Interviewer: The target is peptidase S16 from Alphaproteobacteria: MTTSPVVAADTLSPTIPVFPLSGALLLPRGELPLHIFEQRYRDMVRDSASAHGLIGMIQPTEPEWTSERPDLYRIGCVGRVSGLRETDDGRYYLTLIGLCRYSVVEELPMAHGYREVVANYEHFLSDLDPPPPSGANREELLAALRNYLDARELETDWTQIGGVDEETLINALAMMCPFDPREKQALLEAPSLAERSEALIALFKMGGMIASGDGPSLLQ

The starting design is a nanobody: EVQLVESGGGVVQPGRSLRLSCAASGFTFSEYSMHWVRQAPGKGLEWIGNIWPFSIARYNPSLKSLVTISRDDSTNTLYLQMNSLRAEDTAIYYCARELGNLGFFIGPLDYWGKGTLVTVSS

Predicted starting complex, target first:
């Protein structure tokens, strides 16, 4: 037995720094590239890389500009820092590799200029393993996606999409498409891959009737 | 470190086709939007198009019928197919990586290749 899905001290820390970013989503095994330029988040990356290497992605319940410290949604996803590179002027590029969703137990007092939470992983530990085949309706998902892309005058090589495994396709679409923050949160909180796929299908059908807006901001 | 290396340029006759390649390394290529941009002699930069994950592509409307952008994530390679080449397509062609890919919006281009020269000449 080489690994276990249970929480361990060097795998899932019960206390994690969080990166509140409206419209940004991380899902298990998903990859989220980030460019970090604000001092507080540069400190966060440095501190995390020197410790457990974890950062919790989470959405605020209101856009960042509406208050100094907007409330957070209750569920996020923790990622492992990968490919960390520091520029000459102290900015960071990195990729977060999604590990496991978590619920926020409490937010800790601000000590370092960035927010930290006590995370509970108990209800999401199955995220640590790739899911079994879900029976999601791939044909319906791709048909809905086609309508969505056509409405936006986007093109793709459909043969390449046909070769992508189920989890990778569903979760990457959830992460990359510019759904609004509440829609992103519903995709994150979906209890199964099949239900996430059904939510995506509904969102693509609605978005296929109107032009897309801008995606999430890269601002920290 | 991020590296982007274009190849496939050279001298080509009008009316012919040419495929350029861009070899990428030092980052998770499959997660990034990638761009082709060109610069004709004495002119400014002209955006050709971009390609997101899953080969979802968008093109400069003035070039849409003449070019196709594709990617092969298994080989970390970006491609530009150009057809029915004209003398005005003479340019240095660059591939570039878009900073962050958090949706279908276009961010700034943070890394560029050195470019490959295409000369369309009789």
């Amino acid at each position: 037995m080489t690994t276990s899905p249970v929480v361990a001290a060097d795998t899932l820390s019960p206390t994690i720094p969080v990166f509140p970013l409206s419209g940004a989503l991380l899902l298990p095994r998903g990859e989220l590239p980030l460019h970090i330029f604000e001092q507080r988040y540069r400190d966060m990356v440095r501190d995390s890389a020197s410790a457990h290497g974890l950062i919790g992605m989470i959405q605020p319940t209101e856009p960042e500009w509406t208050s100094e410290r907007p409330d957070l949604y209750r569920i996020g996803c923790v990622g492992r820092v990968s490919g960390l590179r520091e520029t000459d002027d102290g900015r960071y590029y990195l990729t977060l590799i999604g590990l496991c969703r978590y619920s926020v137990v409490e937010e800790l007092p601000m000590a370092h200029g960035y927010r930290e939470v006590v995370a509970n992983y108990e209800h999401f530990l199955s995220d640590l393993d790739p899911p079994p085949p879900s029976g999601a309706n791939r044909e319906e998902l791709l048909a809905a996606l086609r309508n969505y892309l056509d409405a936006r005058e986007l093109e793709t090589d459909w043969t390449q999409i046909g070769g992508v495994d189920e989890e990778t396709l569903i979760n990457a679409l959830a992460m990359m498409c510019p759904f609004d923050p509440r829609e992103k949160q519903a995709l994150l909180e979906a209890p199964s891959l099949a239900e996430r796929s059904e939510a995506l299908i509904a969102l693509f059908k609605m978005g296929g009737m109107i032009a897309s807006g801008d995606g999430p901001s890269l601002l920290q | 470190e991020v590296q982007l290396v274009e190849s496939g340029g050279g001298v080509v006759q009008p009316g012919r086709s040419l495929r350029l390649s861009c070899a990428a390394s030092g980052f998770t290529f499959s997660e990034y939007s990638m761009h082709w941009v060109r610069q004709a002699p004495g002119k400014g930069l002209e955006w050709i198009g971009n390609i997101w994950p899953f080969s979802i592509a968008r093109y400069n409307p003035s070039l849409k019928s003449l070019v196709t952008i594709s990617r092969d994530d298994s080989t970390n390679t970006l491609y530009l197919q150009m057809n029915s080449l004209r003398a005005e397509d003479t340019a240095i062609y660059y591939c570039a990586r878009e900073l962050g890919n958090l949706g279908f919006f276009i961010g700034p281009l943070d890394y560029w290749g050195k470019g490959t020269l295409v000369t369309v000449s009789s």

How does it sit on the target?

Designer: All structures and binding effects here are computed predictions, not experimental measurements. Numbering runs sequentially along each chain, with no antibody scheme.

The binder's CDR2 loop makes backbone hydrogen bonds with target Glu155 and Thr156, while its Phe54 and Ile56 rest against hydrophobic side chains. Framework Lys64 forms a salt bridge with target Glu155. In CDR3, Gly103 and Phe104 meet the target around Met176, and Asp110 and Tyr111 reach target Tyr93. CDR1 lies against target Glu31 and Pro33.

Interviewer: The first step is Asp110 to Val in CDR3, where the aspartate hydrogen-bonds to target Tyr93. What happens?

Designer: The mutation is expected to reduce affinity, so the starting design remains the parent, the best design so far. The variant has no reliable binding pose. Valine removes both a charge and a hydrogen-bond acceptor, and either could matter.

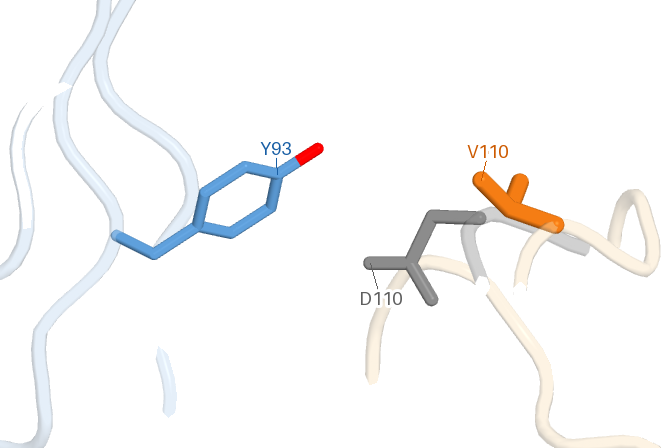
Binder Asp110 to Val near target Tyr93, with the old side chain gray, the new one orange and the target blue. These views use one predicted model apiece and draw its polar contacts as dashes; the description keeps to bonds found in a majority of the models.

Interviewer: What about Asp110 to Met, replacing that same partner of target Tyr93?

Designer: This too is expected to reduce affinity, and the binder's placement is uncertain. A long, flexible nonpolar side chain apparently stands in for aspartate no more successfully than a short one.

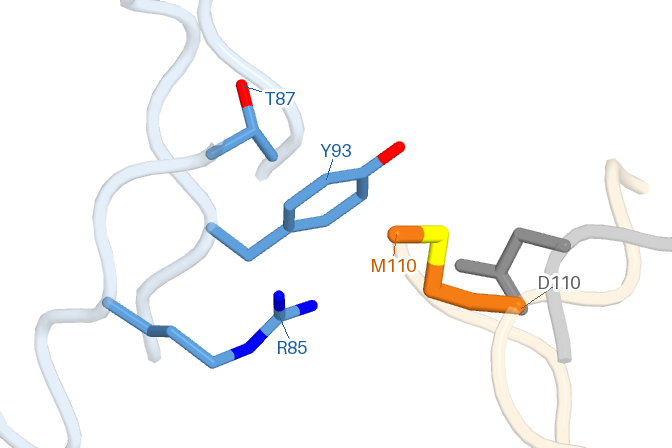
Binder Asp110 to Met, with target Arg85, Thr87 and Tyr93.

Interviewer: In CDR2, Phe54 touches target Ile161, Val164, Ala172 and Met176, and its backbone bonds to target Thr156. How does Phe54 to Met fare?

Designer: Reduced affinity is expected. No dependable pose shows where methionine goes, but its slender, flexible chain may fill this hydrophobic pocket less firmly.

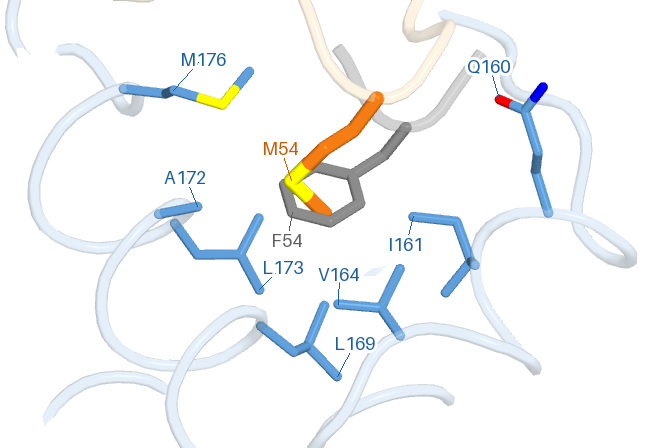
Binder Phe54 to Met among target residues including Ile161, Val164, Ala172 and Met176.

Interviewer: Binder Ile56 lies against target Leu149, Leu154 and Thr156. What does Ile56 to Thr do?

Designer: It is expected to reduce affinity. The resulting pose is unsettled, though a plausible reason is that threonine offers less nonpolar surface and puts a hydroxyl beside the target's leucines.

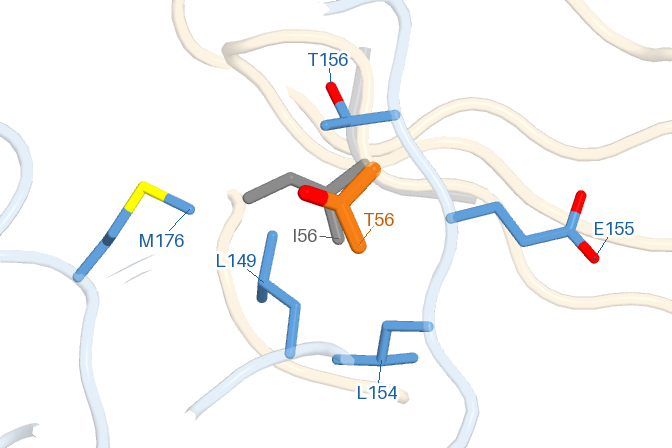
Binder Ile56 to Thr, overlaid on the parent's pose, with target Leu149, Leu154, Thr156 and Met176.

Interviewer: Binder Ser55 hydrogen-bonds to target Gln160 and, through its backbone, to target Thr156. And with Ser55 to Ile?

Designer: The expectation is reduced affinity, and the complex cannot be placed with confidence. A branched hydrocarbon probably suits these polar surroundings poorly.

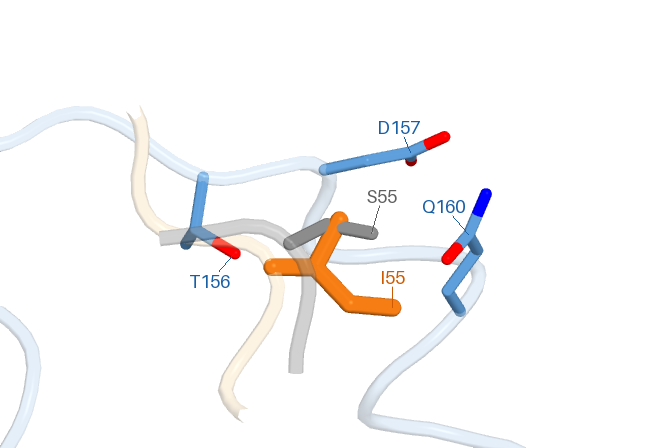
Binder Ser55 to Ile, overlaid on the parent's pose, with target Thr156, Asp157 and Gln160.

Interviewer: Back at the binder aspartate that bonds to target Tyr93, what comes of Asp110 to Pro?

Designer: Proline is expected to reduce affinity, with no trustworthy pose to inspect. Like valine and methionine, it removes the carboxylate, and it may also constrain the base of CDR3.

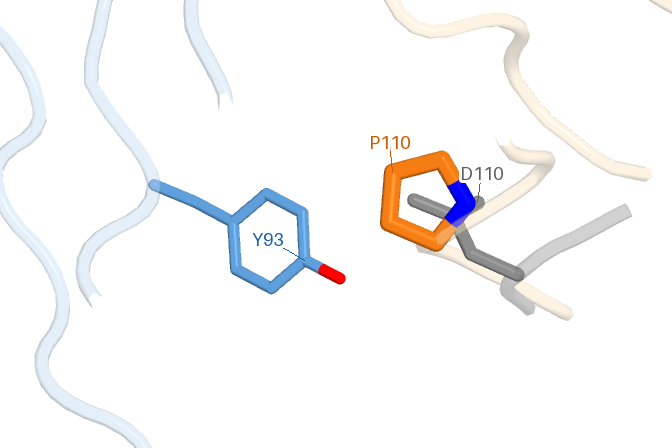
Binder Asp110 to Pro beside target Tyr93.

Interviewer: Leu102 in CDR3 only grazes target Leu32 and Met176. What is predicted for Leu102 to His?

Designer: Affinity is expected to stay about the same, so the parent is kept. Histidine finds no lasting contact, suggesting that the leucine adds little. The bond from binder Asp110 to target Tyr93 also disappears, so that bond alone is unlikely to explain the aspartate's importance.

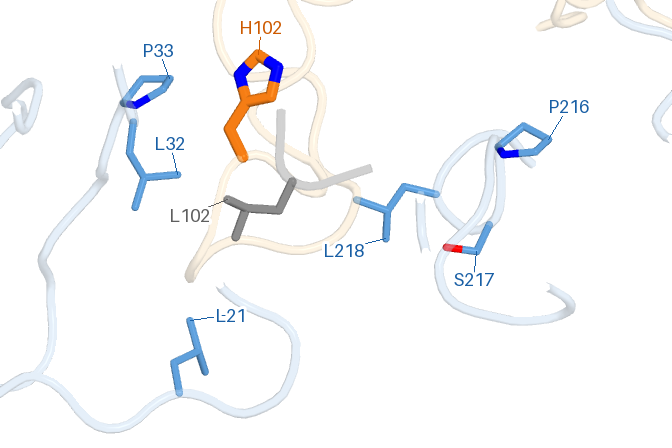
Binder Leu102 to His, with target residues including Leu32, Pro33 and Pro216.

Interviewer: Take Phe54 to Leu, where the binder's ring meets target Ile161, Val164, Ala172 and Met176. How does that compare?

Designer: It is expected to enhance affinity greatly, and this variant becomes the parent. Leucine keeps the backbone bond to target Thr156 and nestles against target Val164, Ala172, Met176 and now Leu173, while the Ile161 contact drops out. Given the methionine result, shape seems to matter beyond hydrophobicity: a compact, branched side chain may fit this pocket better than a flat ring or a flexible chain.

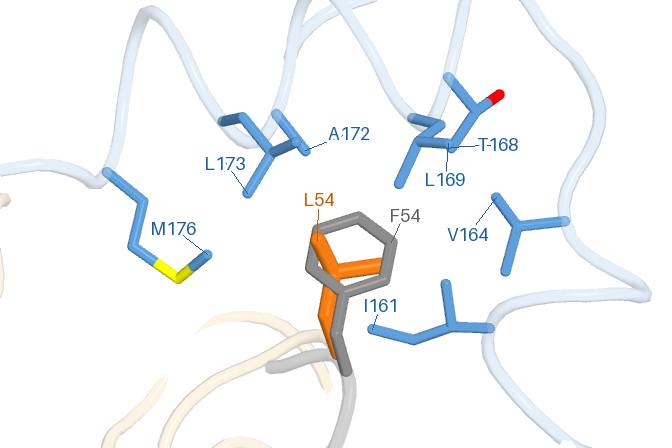
Binder Phe54 to Leu among target residues including Val164, Ala172, Leu173 and Met176.

Interviewer: In this parent, binder Asp110 only brushes target Tyr93. What follows from Asp110 to Ile?

Designer: That is expected to reduce affinity sharply, and no convincing pose emerges. So faint a contact does not explain the loss. The aspartate might support the shape of CDR3, which would fit all the replacements here, but that is an inference.

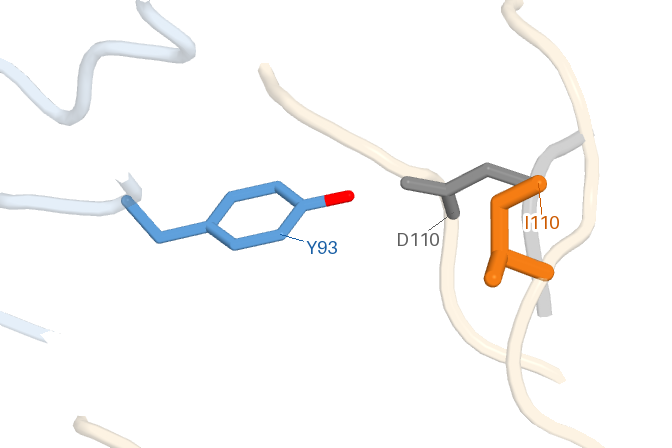
Binder Asp110 to Ile beside target Tyr93.

Interviewer: Binder Phe104 sits against target Leu149, Leu154, Met176, Cys177 and Pro178. How about Phe104 to Tyr?

Designer: Little change in affinity is expected, and the parent stays. Yet tyrosine holds no consistent target contact, and binder Gly103 loses its backbone bond to target Met176. The hydroxyl may be awkward in this nonpolar patch, but the contacts do not explain the level outcome.

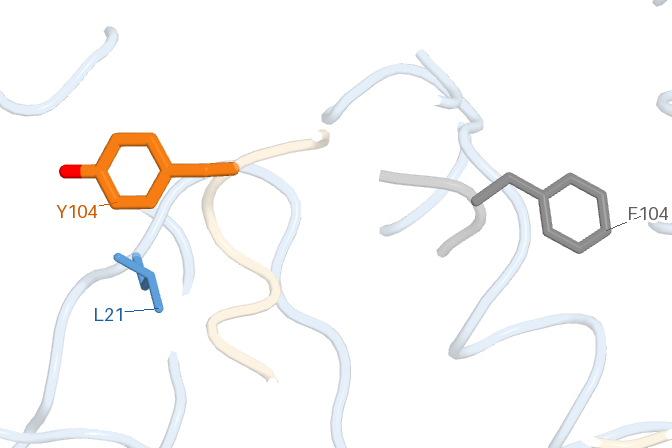
Binder Phe104 to Tyr, with the parent overlaid on the variant's pose and target Leu21 drawn.

Interviewer: And Phe104 to Trp, starting from those same phenylalanine contacts?

Designer: It is expected to leave affinity roughly unchanged and is not carried forward. Tryptophan keeps the contacts and adds target Tyr148. The patch seems to accommodate a larger ring without rewarding it.

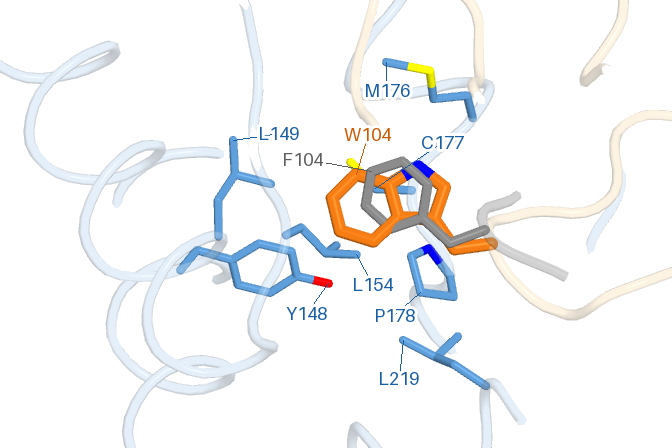
Binder Phe104 to Trp, with target residues including Tyr148, Leu149, Leu154 and Pro178.

Interviewer: Its CDR3 neighbor Phe105 has no stable contact with the target. What does Phe105 to Ser give?

Designer: This mutation is expected to enhance affinity, and it joins Leu54 in the new parent. Serine makes no regular target contact either, so the interface offers no direct explanation. Removing a bulky aromatic group might help the loop settle into its binding shape.

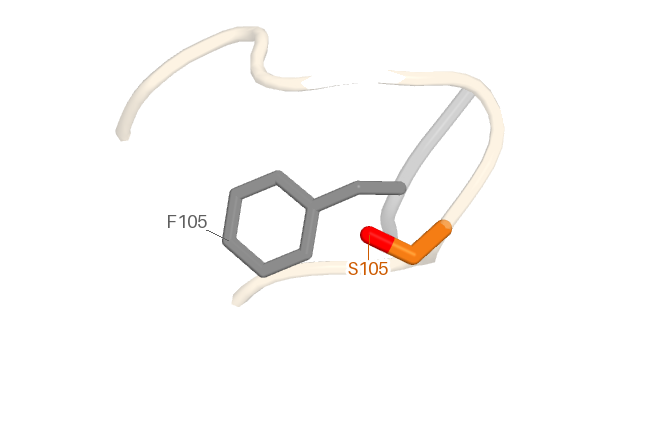
Binder Phe105 to Ser, with no target residue near enough to be drawn.

Interviewer: In CDR1, binder Glu31 touches target Pro33 and the target's own Glu31, bringing like charges close. What about Glu31 to Val on the binder?

Designer: Enhanced affinity is expected, so Val31 is carried forward with Leu54 and Ser105. Valine still rests against target Glu31 and Pro33. The likely benefit is that charge repulsion goes while the packing stays.

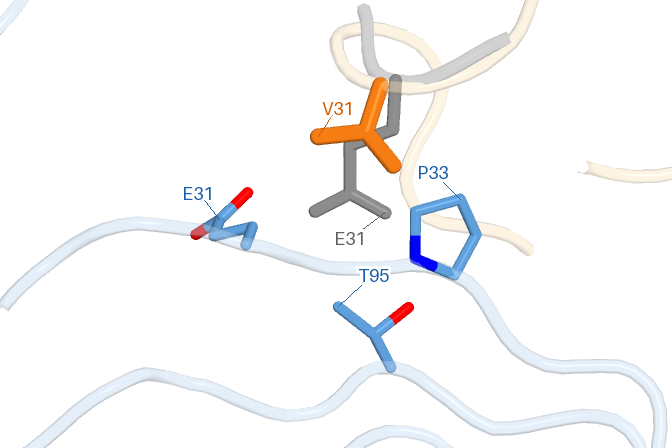
Binder Glu31 to Val, with target Glu31, Pro33 and Thr95.

Interviewer: Binder Ser55 still bonds to target Thr156 and Gln160. How does Ser55 to His do?

Designer: Expected affinity is about level with the parent's, so serine stays. Histidine retains the backbone bond to target Thr156 and leans on Gln160 instead of hydrogen-bonding to it, while binder Phe104 loses touch with target Leu149. Packing by a polar ring may compensate for the missing bond.

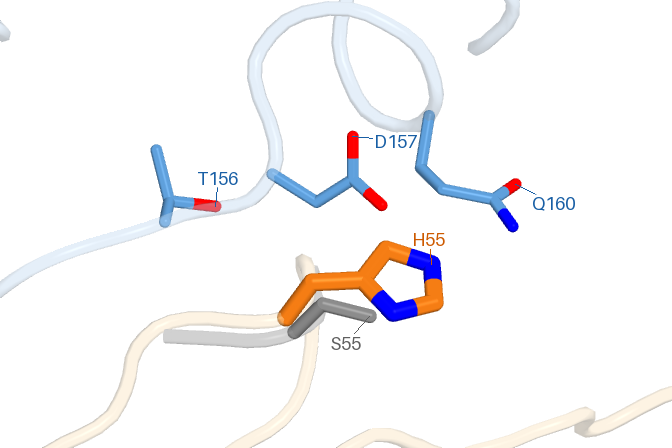
Binder Ser55 to His, with target Thr156, Asp157 and Gln160.

Interviewer: With the same serine bonds as the starting point, what of Ser55 to Glu?

Designer: Glutamate is expected to reduce affinity and is not kept. The backbone bond survives, but the side chain lies against target Asp157 and Gln160, so repulsion from that aspartate is a likely cost. Elsewhere, binder Ile56 loses contact with target Met176, and binder Phe104 with target Leu149.

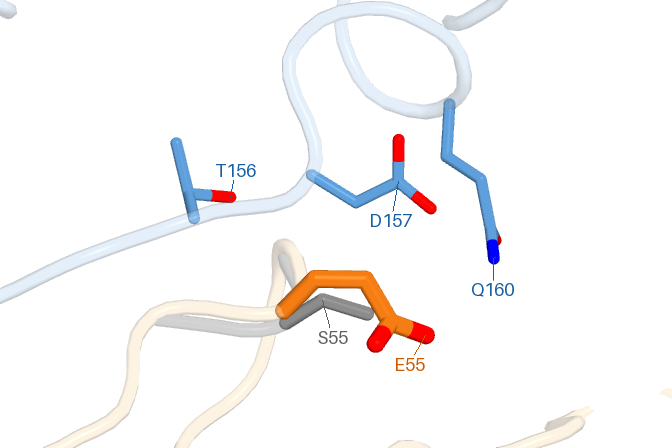
Binder Ser55 to Glu, with target Thr156, Asp157 and Gln160.

Interviewer: Binder Phe104 spans target Leu149, Leu154 and Met176 through Pro178. What happens with Phe104 to Leu?

Designer: No clear shift in affinity is expected, and the parent holds. Leucine reaches only target Met176 and Pro178, and binder Gly103 loses its backbone bond to the target. As with tyrosine and tryptophan, the extent of contact here seems a poor guide to the outcome.

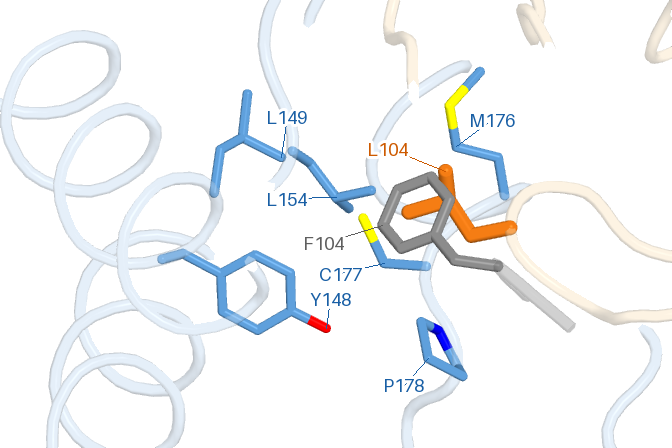
Binder Phe104 to Leu, with target residues including Leu149, Leu154, Met176 and Pro178.

Interviewer: Binder Gly103 bonds backbone to backbone with target Met176. What does Gly103 to Phe bring?

Designer: It is expected to leave affinity much as it is, so glycine remains. Phenylalanine keeps the bond and presses against target Met176 and Cys177, and binder Asn101 gains contact with target Pro33. However, binder Ile56, Leu102 and Phe104 part from target Met176, Ala24 and Leu149, respectively. The gains and losses may cancel.

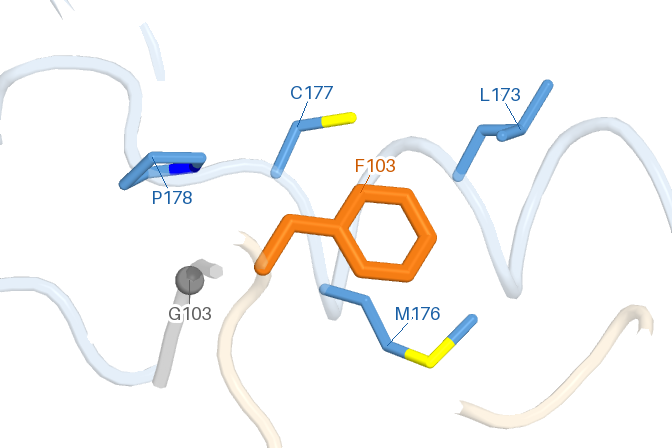
Binder Gly103 to Phe, with target Leu173, Met176, Cys177 and Pro178.

Interviewer: Which design ranks highest overall?

Designer: The one combining Phe54 to Leu, Phe105 to Ser and Glu31 to Val: EVQLVESGGGVVQPGRSLRLSCAASGFTFSVYSMHWVRQAPGKGLEWIGNIWPLSIARYNPSLKSLVTISRDDSTNTLYLQMNSLRAEDTAIYYCARELGNLGFSIGPLDYWGKGTLVTVSS

Together these are expected to enhance affinity greatly over the start, and the interface is modelled with confidence.

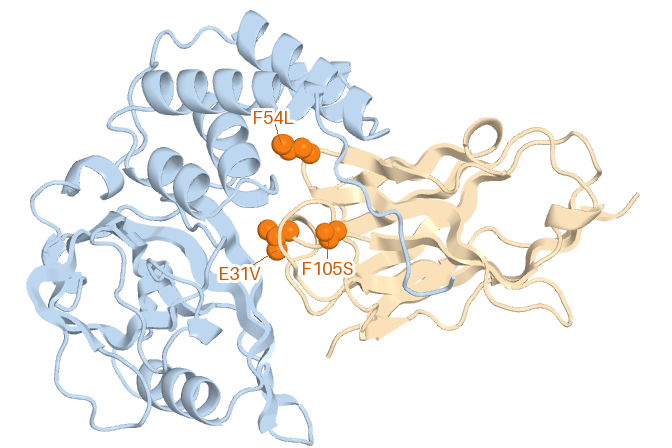
The whole final complex, with the target pale blue, the binder pale orange and the side chains that differ from the start as orange spheres.

Interviewer: What does this target want from a binder?

Designer: The predictions favor a CDR2 that pairs its backbone with target Glu155 and Thr156 and fills the hydrophobic surface nearby. Binder position 54 does best with leucine, which in the final design touches target Ile161, Val164, Leu169, Ala172, Leu173 and Met176. Binder position 56 prefers nonpolar isoleucine to threonine, and position 55 suits a polar, largely uncharged residue such as serine or histidine.

Elsewhere on the binder, they favor neutral valine at 31, small serine at 105 and aspartate at 110, though contacts do not account well for the last two. Binder positions 102 to 104 tolerate the replacements examined without a predicted gain.

They argue against nonpolar replacements for binder Asp110, methionine at 54 and isoleucine at 55. They also disfavor acidic side chains at binder positions 31 and 55, which face the target's Glu31 and Asp157.